Scientist: How does a nanobody grip a helical surface where leucines and valines lie among charged side chains? It has to cover the greasy parts without stranding polar groups. The target is coiled-coil domain-containing protein 167, isoform X3, from Neognathae.

Target sequence: MGRRREGLSVAREIDGLEEKLAHCRQSLEEVDLKLRGEKLSPEGRKSLERERNLLMTKADSYGMLLACLQAPVDQCVNSLTAL

Starting nanobody: QVQLVESGGGSVQAGGSLRLSCAASGNNFRIYLMGWFRQAPGKEREGVAALRTVDGSTYYADSVKGRFTVSLDNAKNTVYLQMNSLKPEDTALYYCAALALVYDDDPGPEVPYTYWGQGTQVTVSA

The two are predicted to dock like this:
């Protein structure tokens, strides 16, 4: 159930969110490469690990939003309390 | 950041009506889902009604179906809850919630997040 022309608008929204998720995953790969690289100070390693954790949470949040947009709305109400 | 401000709460006798409003404000944001929750003393918070902005789909808890109506004014980023045929068991603190994405040019990651209002009291006397 939805408004006229919402199919195109919803698809555009999904495409945009998928692009943001893809960019987030690319950033995660870059952080993972730095963590596997040469010597890091303990402070440098902790900083990268915090960045990785934030990016993982961001990716999870985009994933949940994408799932909400494609599921029945009653299931989306749980997303309000989870995010 | 998104700020949600509820209004419209108050006291009313059973059978009466109230209209709650929740205005969302902030810089450069998009809302995907807006909803109303309520919590009575000694009870857990429960979802009451919600509206998904992308397609207009609505959700209602069984306890309020046929009596409450959720609606959205996109131009004002404001969601409403029309509450008719109110009962004493509807007495609660009502919260607005919005799942939103903020497009901020300043520091801070763009992350989907749920913003909550402070709540507005609804009291229904017999």
């Amino acid at each position: 159930m939805g408004r006229r022309r919402e199919g195109l608008s919803v698809a555009r929204e999904i495409d945009g969110l998928e692009e943001k998720l893809a960019h987030c995953r690319q950033s995660l790969e870059e952080v993972d490469l730095k963590l596997r690289g040469e010597k890091l100070s303990p402070e440098g390693r902790k900083s990268l690990e915090r960045e990785r954790n934030l990016l993982m949470t961001k990716a999870d949040s985009y994933g949940m939003l994408l799932a909400c947009l494609q599921a029945p709305v009653d299931q989306c109400v749980n997303s309000l309390t989870a995010l | 950041q998104v700020q949600l401000v509820e209004s419209g709460g108050g006291s009313v006798q059973a059978g009466g009506s109230l209209r709650l409003s929740c205005a969302a404000s902030g810089n450069n944001f998009r809302i995907y889902l807006m909803g109303w929750f309520r919590q009575a003393p000694g009870k857990e918070r429960e979802g009451v009604a919600a509206l998904r902005t992308v397609d207009g789909s609505t959700y209602y808890a069984d306890s309020v179906k046929g009596r409450f109506t959720v609606s959205l004014d996109n131009a004002k980023n404001t969601v409403y809850l029309q509450m008719n045929s109110l009962k004493p068991e509807d007495t609660a603190l009502y919260y607005c919630a919005a799942l939103a994405l903020v497009y901020d040019d300043d520091p801070g990651p763009e992350v989907p997040y749920t913003y909550w209002g402070q709540g507005t009291q609804v009291t229904v006397s017999a």

Colleague: All structures and outcomes here come from comparing computed models, not from measurement. Numbering is sequential along each chain, not an antibody scheme.

Scientist: In the binder, Tyr32 hydrogen-bonds to target Glu13, Ala98 grazes target Leu80, and Leu99 meets target Leu65 and Leu83. Do Y32S, A98N and L99F damage the interface?

Colleague: Yes, predicted binding suffers greatly. The variant cannot be placed reliably on the target, so no contacts explain why.

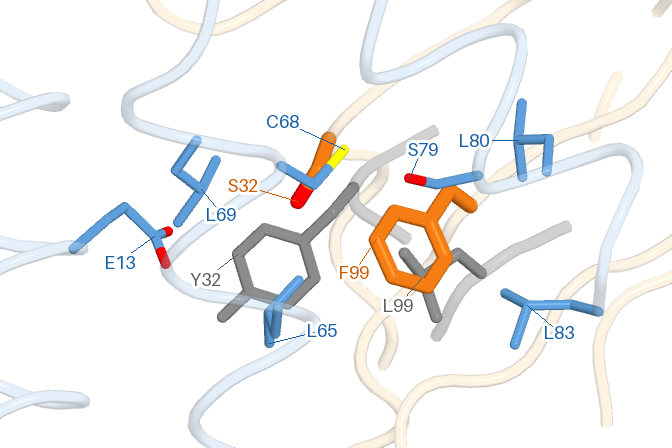
L99F and Y32S near target Glu13, Leu65 and Leu83, with old side chains gray, new ones orange and target residues blue. Dashes in these pictures mark polar contacts in a single prediction; the text follows the consensus of the predictions, so the two can differ.

Scientist: True or false: A97V, P112W and T114W boost affinity. Ala97 and Thr114 adjoin target Leu80, while Pro112 rests against target Ser61, Tyr62 and Leu65.

Colleague: False; predicted affinity falls. Val97 and Trp114 contact target Leu80, but the hydrogen bond from Thr114 disappears and Trp112 finds no stable partner. The rings may be too bulky.

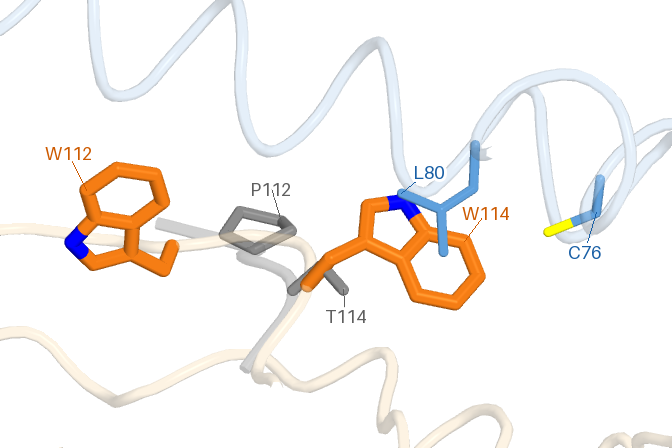
P112W and T114W with target Cys76 and Leu80, the old binder overlaid on the new pose.

Scientist: Is L33W with L101R an improvement? Leu33 touches target Cys76 and Leu80, and Leu101 touches target Tyr62.

Colleague: No, a large predicted regression. Trp33 reaches more target surface, and Arg101 pairs with target Glu13 but approaches target Lys20. Crowding or charge repulsion could be responsible.

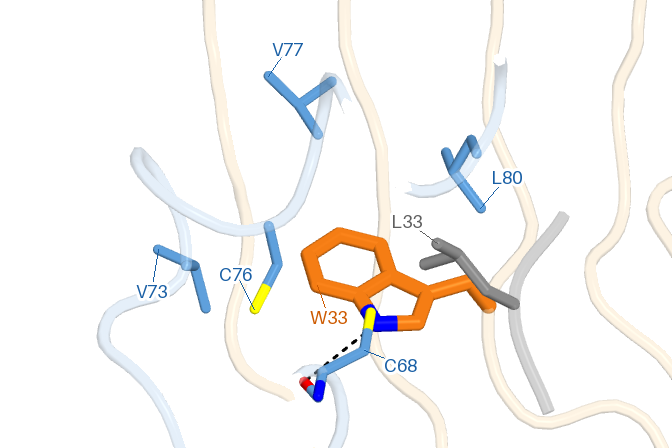
L33W among target Cys68, Val73, Cys76 and Leu80.

Scientist: Should I expect D55T and Y103F to boost binding? Neither original residue holds a lasting contact.

Colleague: No, expect a decline. Thr55 only brushes target Val10, Phe103 stays unengaged, and binder Val54 leaves target Leu69, perhaps because CDR2 shifts.

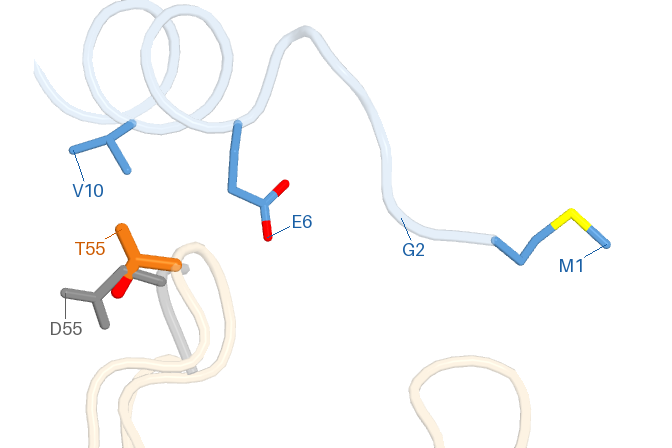
D55T near target Glu6 and Val10.

Scientist: Before I order P112L, Y113R and T114S, do they hurt binding? In CDR3, Pro112 sits against target Ser61, Tyr62 and Leu65, Tyr113 skims target Leu83, and Thr114 bonds to target Leu80's backbone.

Colleague: No, they are predicted to help, and this becomes the current lead. Leu112 adds target Met64 and Leu83, and its backbone hydrogen-bonds to target Ser61. Ser114 bonds to the target backbone at Leu80 and Leu83, while Arg113 stays free. Fuller hydrophobic contact and the added bonds may both contribute.

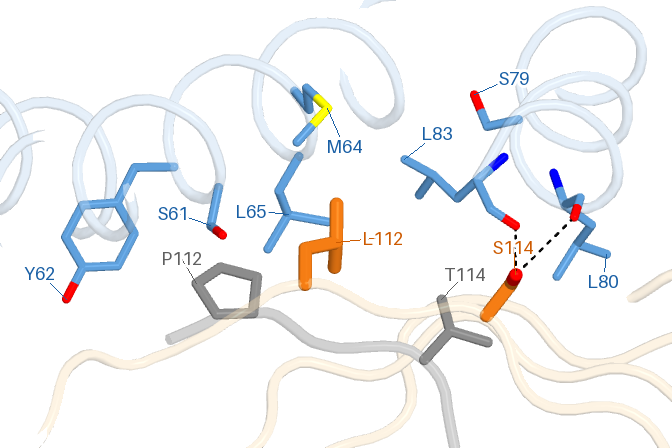
P112L and T114S beside target Ser61, Met64, Leu80 and Leu83.

Scientist: Do Y32F, R52F and E110R damage the interface? Tyr32 hydrogen-bonds to target Glu13, Arg52 to the target backbone at Cys68 and Ala71, and Glu110 to target Tyr62.

Colleague: Yes, modelled binding suffers badly. The phenylalanines touch target leucines and Arg110 lies against target Lys58, but all those hydrogen bonds vanish, which plausibly explains it.

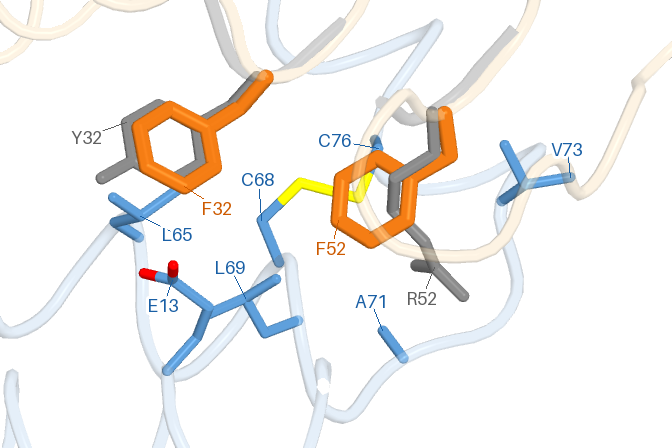
R52F and Y32F near target Glu13, Cys68 and Ala71.

Scientist: True or false: S57L, L101M and E110Y raise affinity. Ser57 contacts target Val73, Leu101 now only skims target Ser61, Tyr62 and Leu65, and Glu110 bonds to that tyrosine.

Colleague: False; predicted affinity stays about level, so the current lead stands. Met101 settles closer against those residues, while Leu57 and Tyr110 make only glancing contact. Gains and losses may cancel.

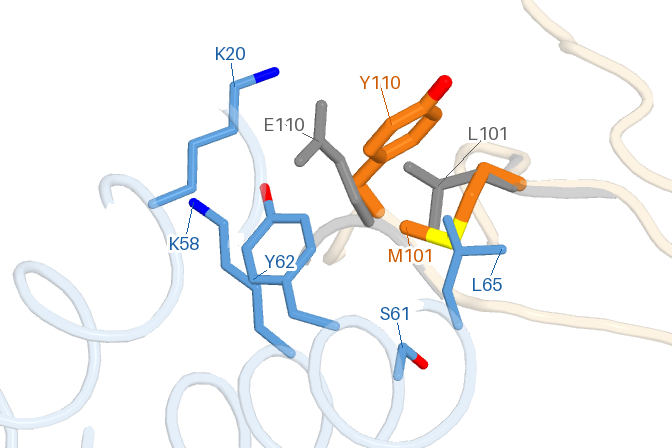
E110Y and L101M near target Lys58, Ser61, Tyr62 and Leu65.

Scientist: Does the R52I, D55R, E110R variant improve binding? Arg52 holds the target backbone, Asp55 now touches target Val10, and Glu110 bonds to target Tyr62.

Colleague: No, the prediction is a steep regression. Arg55 bonds to the target backbone at Leu69 and Ala71, but that apparently cannot replace the bonds lost with Ile52 and Arg110.

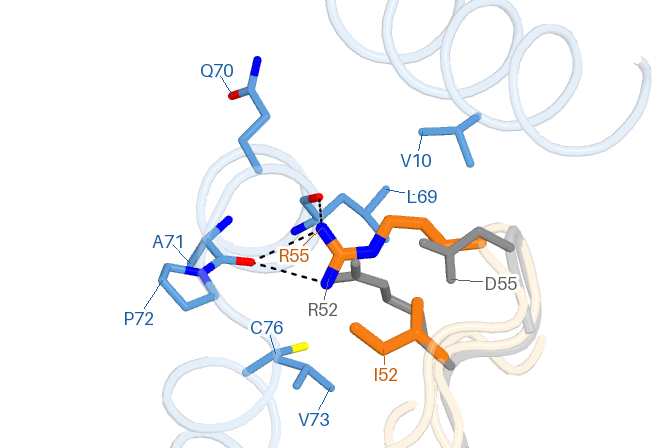
R52I and D55R near target Val10, Leu69, Ala71 and Val73.

Scientist: Should I expect a boost from D55K and L99W? Asp55 meets target Val10, and Leu99 lies loosely among target Cys68, Ser79, Leu80 and Leu83.

Colleague: No, expect a large decline. Lys55 keeps that contact and Trp99 fills the space, but binder Tyr32 and Arg52 lose target Leu69. The indole may wedge the surfaces apart.

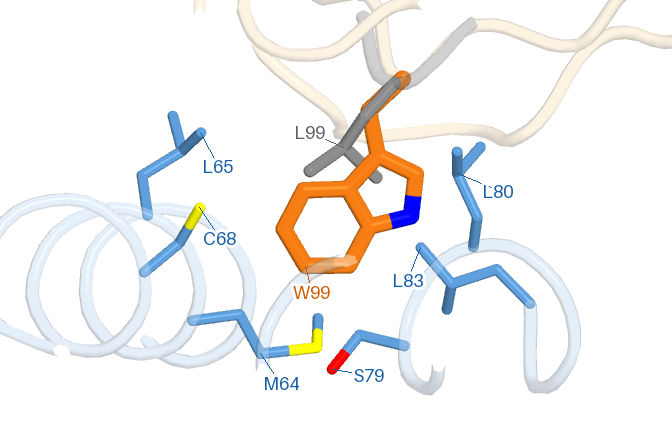
L99W among target Met64, Cys68, Leu80 and Leu83.

Scientist: Before ordering D55E, S57A and P109I, do they hurt? Asp55 touches target Val10, Ser57 target Val73, and Pro109 target Leu54, Thr57 and Lys58.

Colleague: No, they help in the model, and all three join the current lead. The longer Glu55 also reaches target Glu6, though their charges match. Ala57 loosens and Ile109 has no consistent partner, so the contacts hardly explain the gain.

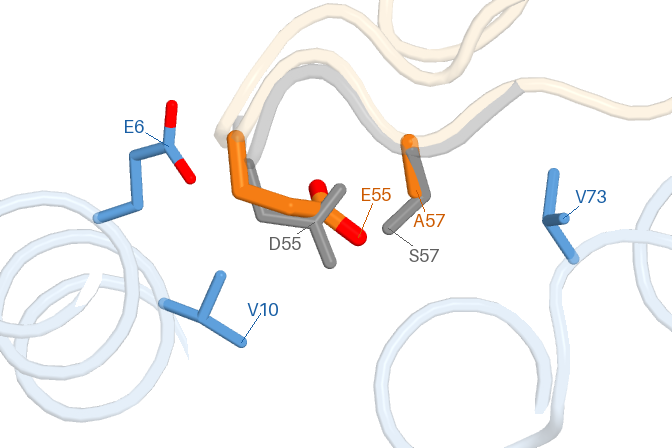
D55E and S57A near target Glu6, Val10 and Val73.

Scientist: Would R52K and A98L damage the interface? Arg52 bonds to the target backbone at Cys68 and Ala71, and Ala98 grazes target Leu80.

Colleague: No, predicted binding holds, though neither substitution is kept. Lys52 preserves those bonds and adds one to target Leu69, while Leu98 remains peripheral. Lysine seems able to serve the same carbonyls.

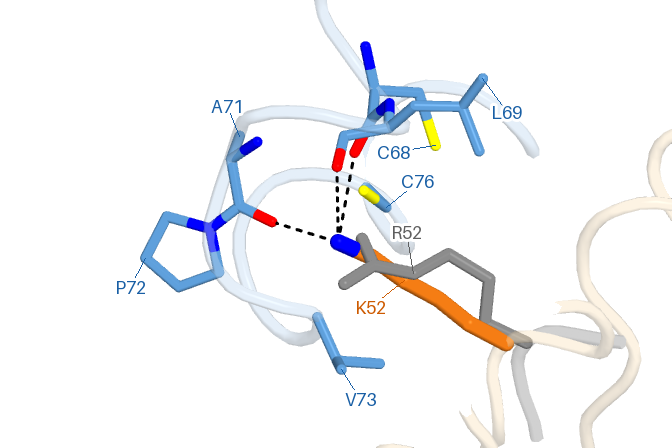
R52K beside target Cys68, Leu69 and Ala71.

Scientist: True or false: R52K with L112Q boosts affinity. Arg52 holds that same backbone, and Leu112 nestles against target Ser61, Met64, Leu65 and Leu83.

Colleague: False; computed affinity is about level, leaving the current lead unchanged. Lys52 keeps the bonds, and Gln112 retains those neighbours except Leu83. Binder Ser114 loses its hydrogen bonds, perhaps offset by closer contact from binder Leu99.

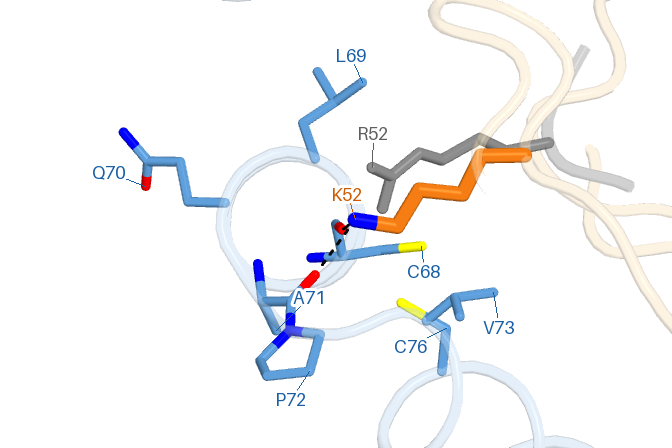
R52K near target Cys68, Ala71 and Val73.

Scientist: Are Y32F, E110N and L112Q an improvement? The original residues hydrogen-bond to target Glu13, Tyr62 and Ser61, respectively.

Colleague: No, a severe predicted regression. Phe32 touches target Leu65 and Leu69 but lacks the bonding hydroxyl, and Asn110 and Gln112 disengage. Since L112Q is tolerated alongside R52K, suspicion falls more on the other two.

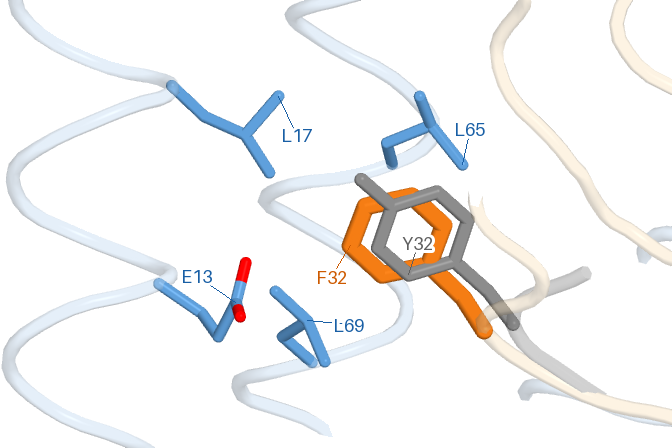
Y32F near target Glu13, Leu65 and Leu69.

Scientist: Should I expect D105E and P107L to boost binding? Neither original CDR3 residue touches the target consistently.

Colleague: Yes, a boost is predicted, making this the current lead. Glu105 stays free, but Leu107 meets target Leu54, binder Ile109 gains target Thr57 and Lys58, and binder Leu101 regains target Tyr62. The loop probably seats better.

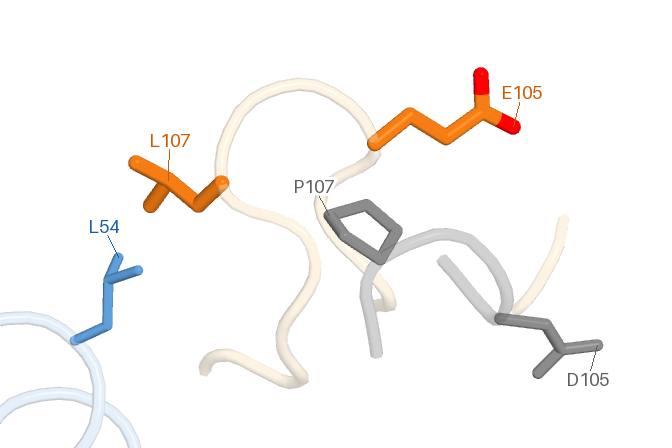
P107L and D105E with target Leu54, the old binder overlaid on the new pose.

Scientist: Before L33W and E110Q go on the order sheet, do they hurt? Leu33 contacts target Cys76, Val77 and Leu80, while Glu110 pairs with target Lys20 and bonds to target Tyr62.

Colleague: Yes, predicted binding suffers. Trp33 adds target Cys68 and Val73, but Gln110 loses both polar interactions. Either that loss or the bulk could be responsible.

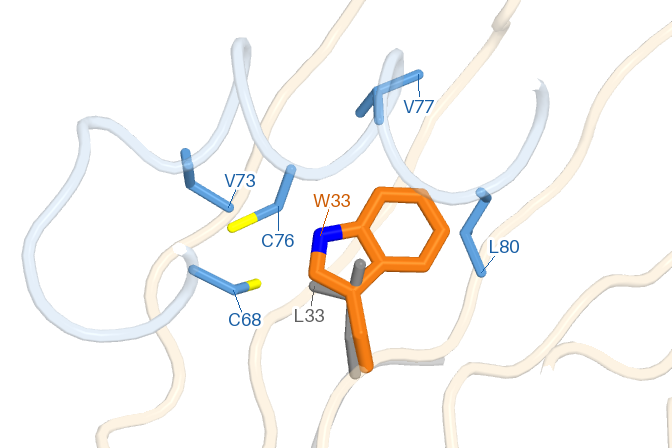
L33W among target Cys68, Val73, Val77 and Leu80.

Scientist: Do R52L and E110W damage the interface? Arg52 holds the target backbone, and Glu110 engages target Lys20 and Tyr62.

Colleague: Yes, modelled binding suffers heavily. Leu52 touches target Val73 and Trp110 lies against target Glu13. Those contacts apparently cannot replace the polar bonds.

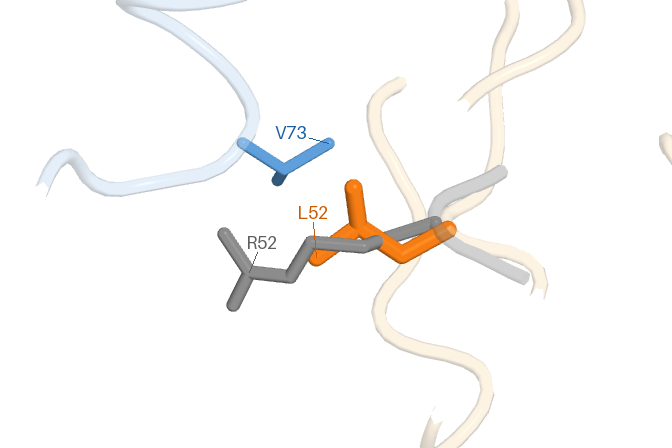
R52L with target Val73, the old binder overlaid on the new pose.

Scientist: Which design comes out best overall?

Colleague: The one carrying D55E, S57A, D105E, P107L, P109I, P112L, Y113R and T114S. It is predicted to bind far better than the start, with a confidently modelled interface.

Its sequence: QVQLVESGGGSVQAGGSLRLSCAASGNNFRIYLMGWFRQAPGKEREGVAALRTVEGATYYADSVKGRFTVSLDNAKNTVYLQMNSLKPEDTALYYCAALALVYDEDLGIEVLRSYWGQGTQVTVSA

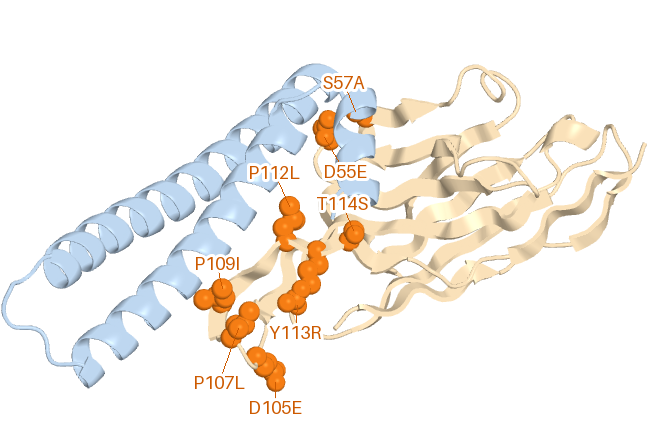
The final complex, with the target pale blue, the binder pale orange and substituted side chains as orange spheres.

Scientist: So what does this target want from a binder?

Colleague: The predictions favor moderately sized hydrophobic side chains along its helices: binder Leu33, Leu99 and Leu112 against the target stretch from Ser61 to Leu83, and binder Leu107 and Ile109 near target Leu54. Framework Phe37 and Trp116 help cover target Leu80, and the binder's small Ser114 bonds to the nearby backbone.

They also favor matched polar groups on the binder: Tyr32 and Arg30 for target Glu13, arginine or lysine at 52 for the target's backbone carbonyls, and Glu110 for target Lys20 and Tyr62, although one variant tolerates tyrosine there.

They disfavor removing the tyrosine at binder position 32, nonpolar residues at 52, and large rings at 33, 99 or 112. Because the substitutions come in groups, each preference is an inference, but extra bulk seldom seems to repay a lost hydrogen bond.